# Reshaping a minibinder's interface with a cyclophilin-like domain

The surface this binder covered combined exposed aromatic and aliphatic side chains with several glutamates and an arginine. It spanned strands, loops and a short helical turn of a cyclophilin-like domain-containing protein from Bacillaceae. The binder, a helical protein of 94 residues, met it mainly through its second helix.

Target sequence: MLSITLNTSRVQQTDVEENGHQVEHGNMFQSNEEDSLYMENQQLLITFGDEQLKATIEDNATTRDLIEQLPMTITMHDLYNREKYVEISGLAVEETNISHYSKGDISYWTPGEAFVIYYKGNQEPLNGLVKMGEILKGVELLANYPGDIEVTISS

Starting binder sequence: SNLTPRERARYRELIELVNKLIEIVAKAPEPISFIVIMKALYRHAGAKKMKQEVHDLIARTFTKYRRRVRSNEQIRSLALKALRELRASLRAAL

All structures and changes in binding described here were computed, and none was measured. Each round made substitutions in the template, meaning the best design up to that point, and was judged against it. Residues belong to the binder unless identified as the target's.

## Round 1: R43E and R66K

R43, on helix 2, hydrogen-bonded to target Y101 and formed a salt bridge with target E124, but lay near the like-charged target R82. R66, on helix 3, paired with target E87 and E113. The predicted effect was positive, and both substitutions entered the template.

In a shifted pose, E43 bridged to target R82, though close to target E83, while K66 kept the arginine's partners. Turning repulsion into attraction plausibly helped, but neither substitution was tested alone.

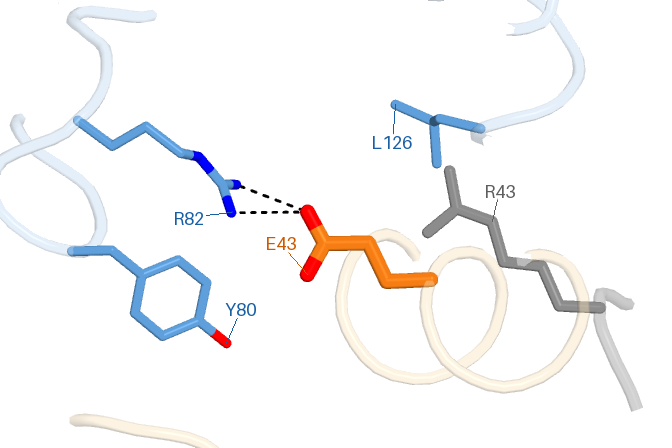
R43E beside target Y80, R82 and L126, with the old binder overlaid on the new pose (old side chain gray, new orange, target blue). Here and below, any dashes link polar atoms that lie close in one sampled model; the discussion ignores those that don't recur across predictions.

## Round 2: K39Y and E43I

On helix 2, K39 lay against target L79, W109 and L126 and paired with target E83, while E43 paired with target R82. The predicted effect was neutral, so the template stayed.

The binder shifted, and Y39 kept the nonpolar contacts, added target Y80 and hydrogen-bonded to target E83 and Y101. I43 rested on target E124 and L126. These gains may have offset the lost salt bridges.

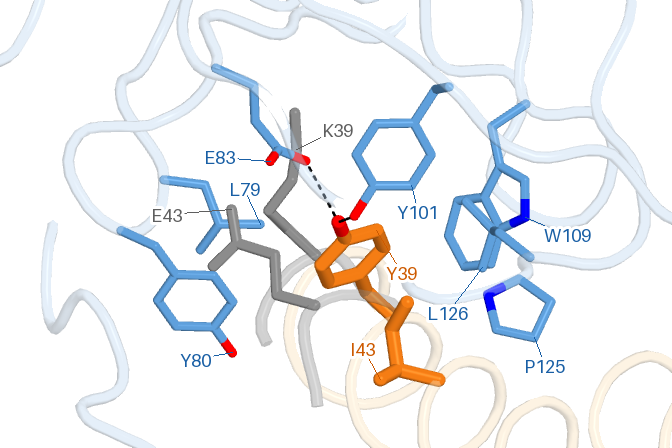
K39Y and E43I among target L79, Y80, E83, Y101, W109 and L126.

## Round 3: I35V and A47R

Both sites were on helix 2, where I35 touched target Y85, E87, G112 and A114, and A47 only grazed target E124 and P125. The pair had a positive predicted effect and was carried forward.

V35 exchanged target E87 for target W109, R47 formed a salt bridge with target E124, and F34 reached target G112. The benefit could have come from the smaller side chain's fit, the new charge pair, or both.

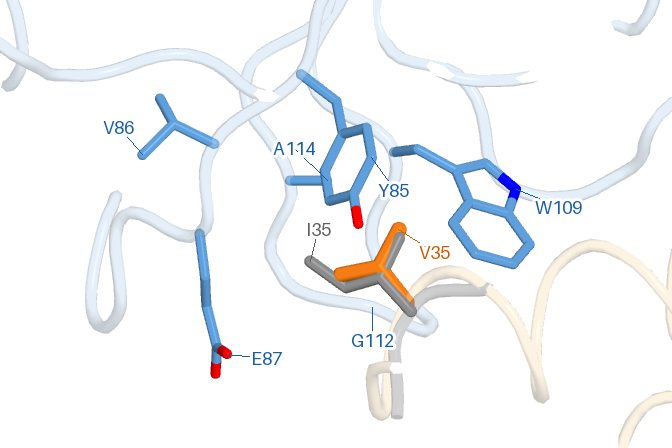
I35V amid target Y85, E87, W109, G112 and A114.

## Round 4: Y42L

The ring of Y42, on helix 2, rested against target W109, P111 and N127. Replacing it had a negative predicted effect, and tyrosine was retained.

L42 touched target W109 and P111 but not N127, and as the binder shifted, S33 lost its hydrogen bond to target Y85. A short, branched side chain probably covered the tryptophan and proline less well than a flat ring.

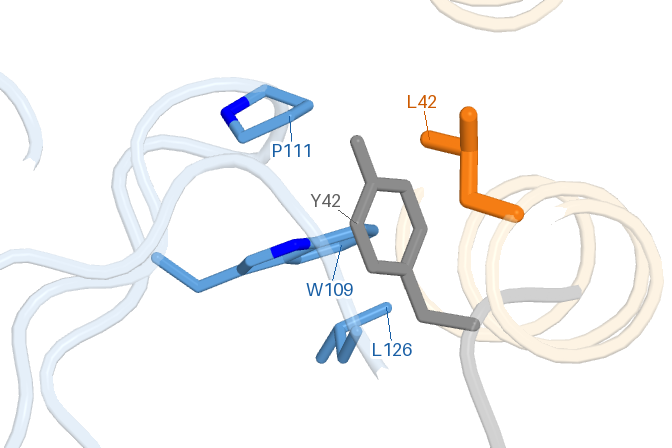
Y42L next to target W109, P111 and L126.

## Round 5: H55Y

H55, on helix 3, leaned against N127 in a target loop. Predicted binding was essentially unchanged, and the template kept histidine.

Y55 touched the same asparagine, while Y42 lost its contact and Q52 its hydrogen bond with it. The larger ring apparently offered no net advantage.

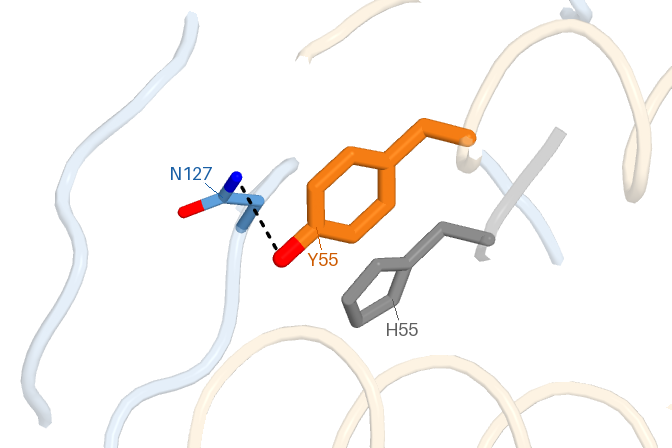
H55Y alongside target N127.

## Round 6: R47K and Q52H

R47 formed a salt bridge with target E124, and Q52, on helix 3, hydrogen-bonded to target N127. Here the predicted effect was negative, so neither substitution was kept.

K47 preserved the bridge, but H52 found no lasting partner, the pose moved and Y42 parted from target N127. Similar losses at that asparagine were tolerated in round 5, so the contacts did not fully explain the decline.

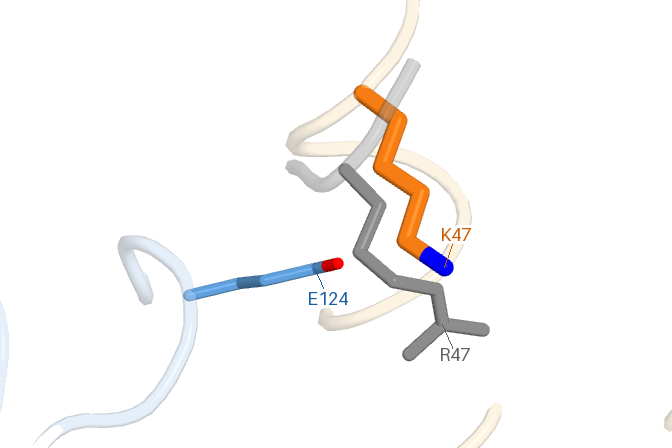
R47K facing target E124.

## Round 7: Y42M and K66R

Y42 covered target W109, P111 and N127, while K66 paired with target E87 and E113. The predicted effect came out neutral, leaving the template as it was.

M42 still touched target W109 and P111, and R66 bridged only to target E113. A shift brought L17 onto target I4, and I24 and I32 onto target L6. Flexible methionine may have replaced the ring better than leucine did, although the second substitution clouded the comparison.

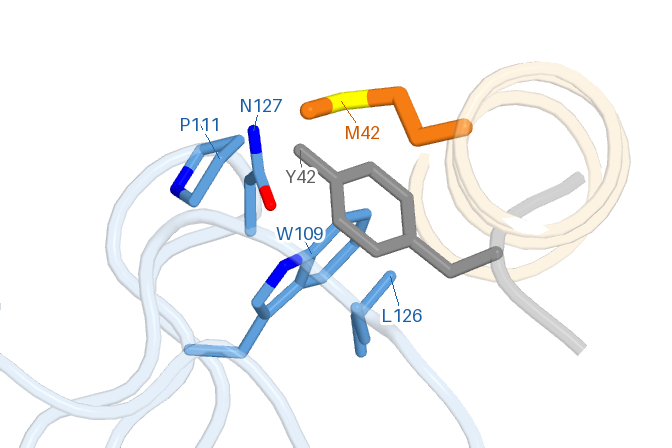
Y42M near target W109, P111, L126 and N127.

## Round 8: K39R and H55Y

K39 ran along target L79, W109 and L126 to pair with target E83, close to target R82. H55 touched target N127. Together the substitutions had a negative predicted effect and were dropped.

R39 kept the lysine's contacts and added a hydrogen bond to target Y101, while Y55 stayed on target N127. Because H55Y alone had been neutral, arginine was the likelier cause. Its broad charged group may have fitted poorly beside target R82.

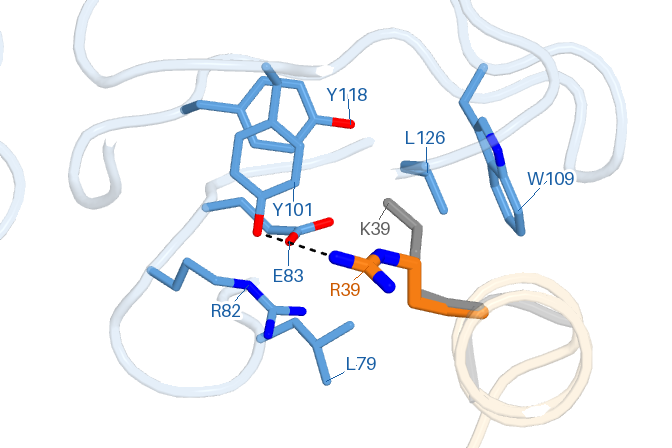
K39R surrounded by target L79, R82, E83, Y101, W109 and L126.

## Round 9: K39R and K66L

Both lysines formed salt bridges, K39 with target E83 and K66 with target E87 and E113. The predicted effect was negative, and the template kept both.

R39 still paired with target E83, but L66 made no stable contact and the binder moved. Leucine cannot complement an acidic patch, which may have added to any cost of the arginine.

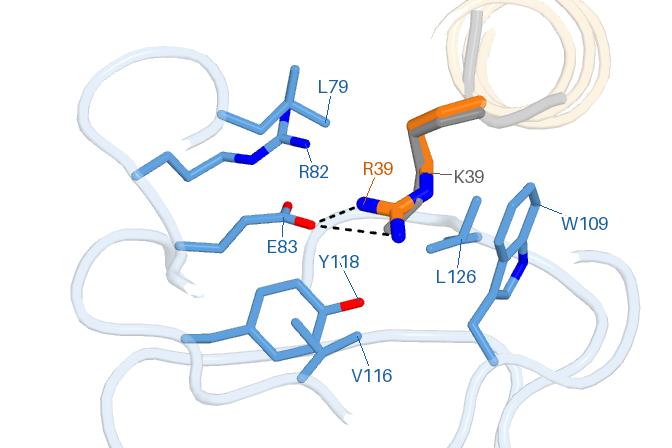
K39R with target L79, R82, E83, W109 and L126.

## Round 10: V36I

V36, on helix 2, sat against target L79 and Y85. Lengthening it by one carbon gave a positive predicted effect, and I36 joined the template.

I36 touched target L6 and L79 in a shifted pose. On helix 1, L17 met target I4 and L21 met target L6, while V35 reached target E87. Better burial of the target's nonpolar N-terminal segment probably outweighed the contacts lost by P29, S33 and F34.

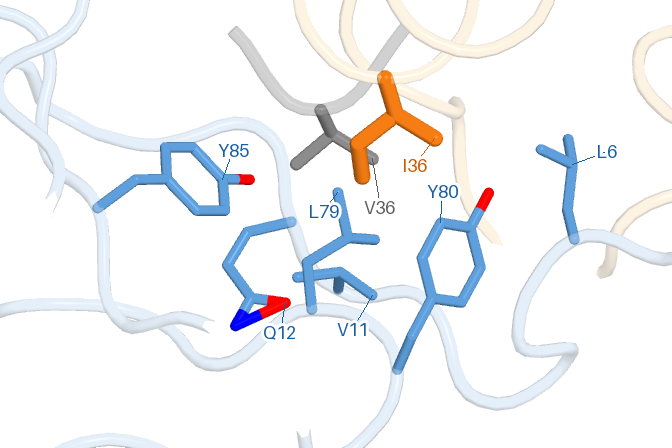
V36I among target L6, V11, L79 and Y85.

## Round 11: G46D

G46, on helix 2, only brushed target P125. Aspartate's predicted effect was negative, so glycine remained.

D46 lay against target P125, L126 and N127 and formed hydrogen bonds with that asparagine, including its backbone. Meanwhile Q52 and H55 lost hold of target N127, and L21 left target L6. Stripping water from a carboxylate and displacing existing partners may have cost more than the new bonds returned.

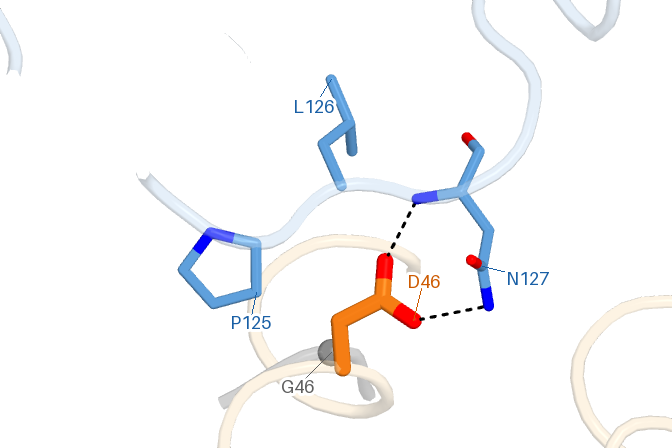
G46D beside target P125, L126 and N127.

## Round 12: E43W

E43 formed a salt bridge with target R82 while lying near target E83. The predicted effect was strongly negative, and the substitution was discarded.

W43 lay across target Y80, R82 and E124. Salt bridges gained from R47 to target E124 and from K66 to target E113 did not compensate. Since isoleucine had been tolerated here alongside K39Y, tryptophan's bulk probably mattered in addition to the lost charge.

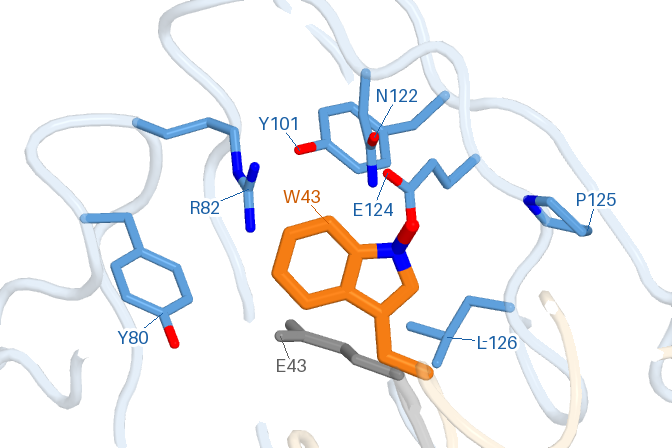
E43W against target Y80, R82, Y101 and E124.

## Round 13: L17N and I36L

L17 touched target I4, and I36 contacted target L6 and L79. This combination's predicted effect was negative, leaving the template unchanged.

N17 only skimmed target L2, while L36 kept target L79 but traded target L6 for V11. Either the polar asparagine or leucine's different branching could have loosened the fit against the target's N-terminal segment.

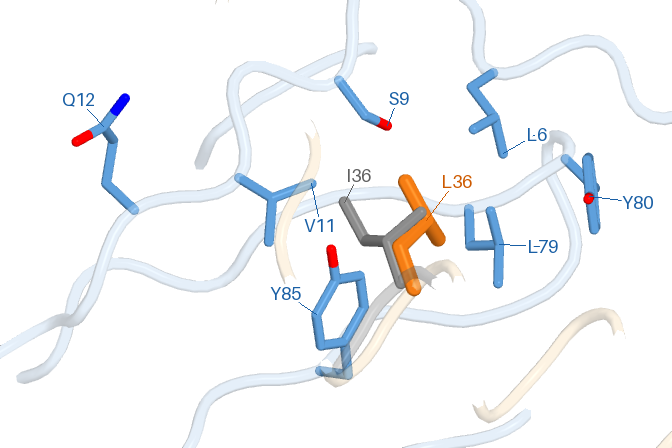
I36L near target L6, V11, L79 and Y85.

## Round 14: I75V

I75, on helix 4, had no persistent contact with the target. Shortening it made little predicted difference, and the change was not adopted.

V75 likewise had no stable partner, which probably explained the tolerance. L17 and L21 lost their contacts with target I4 and L6, suggesting that those contacts alone did not account for the gain in round 10.

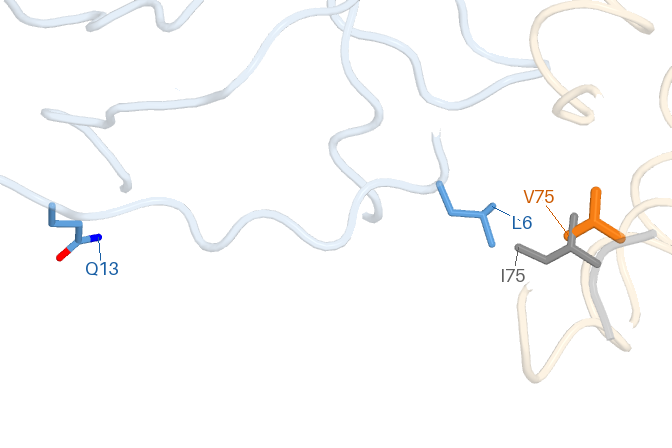
I75V shown with target L6 and Q13.

## Round 15: Y42F

In this template, Y42 touched target W109, P111, L126 and N127. Removing its hydroxyl had a neutral predicted effect, and tyrosine stayed.

F42 preserved all those contacts, so the ring appeared to matter more than the hydroxyl.

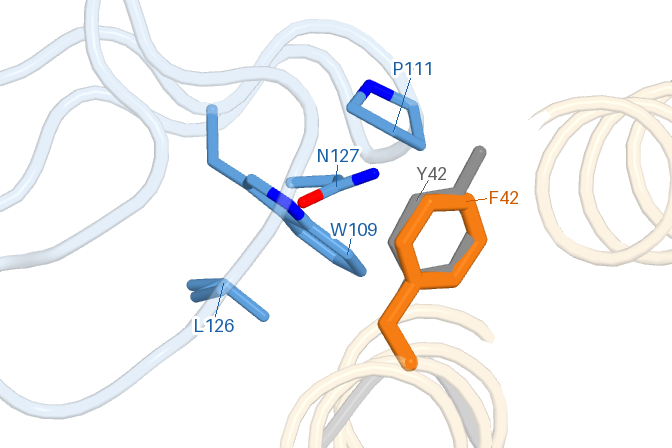
Y42F against target W109, P111, L126 and N127.

## Round 16: Y11R and K39R

Y11, on helix 1, made no lasting target contact, whereas K39 paired with target E83 and touched target W109. The predicted effect was sharply negative, and neither substitution was carried forward.

R11 stayed unengaged. R39 kept the lysine's partners and added target L79 and L126, but approached the positive target R82, while L17, L21 and V35 lost contacts. A poor fit of R39 seemed likely, although a cost from R11 could not be excluded.

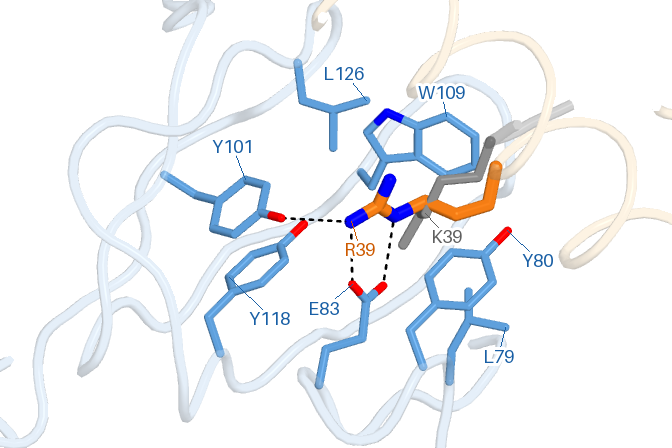
K39R amid target L79, E83, Y101, W109 and L126.

## Round 17: K39R and H55N

K39 engaged target E83 and W109, and H55 rested on target N127. A large negative predicted effect kept this pair out of the template.

R39 again bridged to target E83 while close to target R82. The pose shifted, N55 scarcely reached target N127, and Q52 lost its hydrogen bond there. Both substitutions may have contributed, but arginine at 39 had now fared poorly with every partner tried.

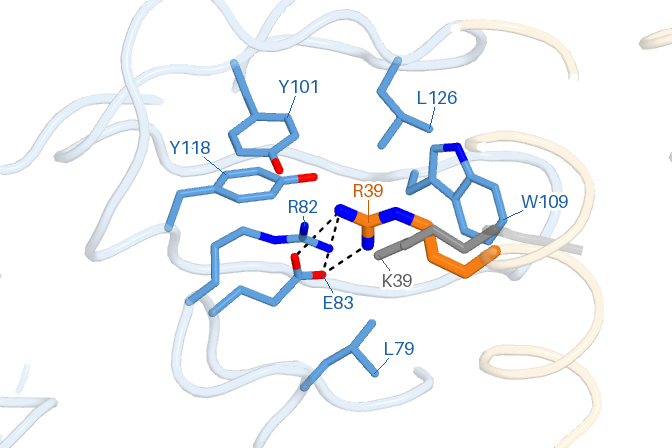
K39R beside target L79, R82, E83, W109 and L126.

## Round 18: K39E and Y42F

K39 paired with target E83 and shared target W109 with Y42, which also touched target P111, L126 and N127. The predicted effect was negative, so the template stood.

E39 bridged to target R82 but sat near the like-charged target E83, and F42 kept the ring's contacts except target L126. Y42F alone had been neutral, which pointed to the charge reversal as the probable cause.

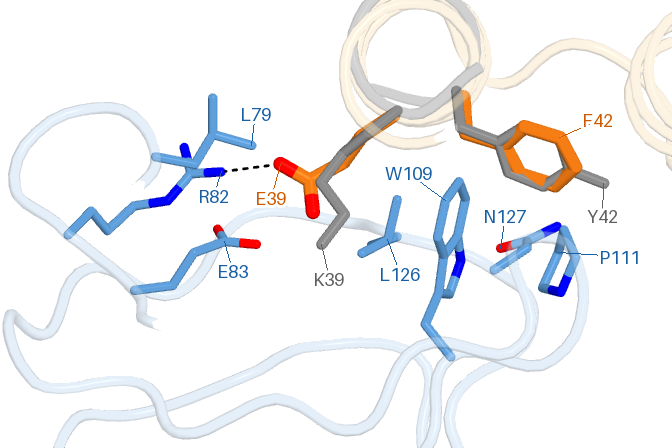
K39E and Y42F with target R82, E83, W109, P111, L126 and N127.

## What the predictions favored

The best design came from round 10 and carried I35V, V36I, R43E, A47R and R66K. Its predicted binding was far better than the starting binder's, and its interface was modelled with confidence.

Final binder sequence: SNLTPRERARYRELIELVNKLIEIVAKAPEPISFVIIMKALYEHAGRKKMKQEVHDLIARTFTKYKRRVRSNEQIRSLALKALRELRASLRAAL

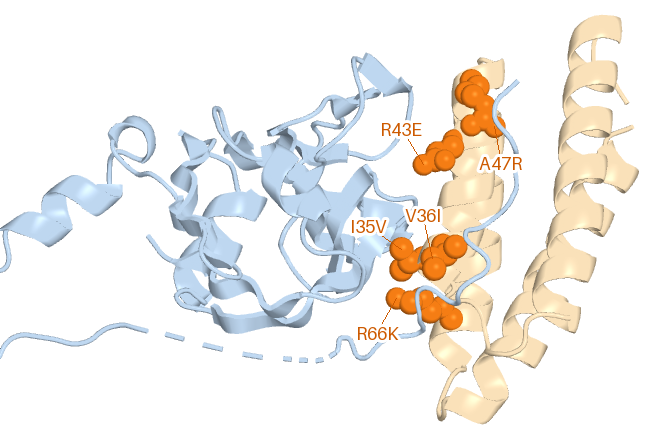
The final complex, with the target pale blue, the binder pale orange and side chains that differ from the start as orange spheres.

The predictions favored a nonpolar face on helix 2: valine at 35 against target Y85 and W109, isoleucine at 36 against target L6 and L79, and M38 with an aromatic ring at 42 over target W109 and P111. Tyrosine and phenylalanine served equally at 42, and methionine was tolerated alongside K66R. Nonpolar L17, L21, I24 and I32 covered target I4 and L6.

Around that face, the preferred charges matched their local partners: lysine at 39 for target E83, glutamate at 43 for target R82, and a positive side chain at 66 for target E87. Q52 and H55 met target N127. The choices at 35, 43, 47 and 66 arrived in pairs, leaving their separate benefits uncertain, and R47 was not a stable contact in the final interface.

The predictions argued against leucine at 42, aspartate at 46 and especially tryptophan at 43. Paired substitutions also counted against arginine or glutamate at 39. Several of these added contacts, so side chains matched in shape and charge appeared to suit this target better than those that simply touched more of it.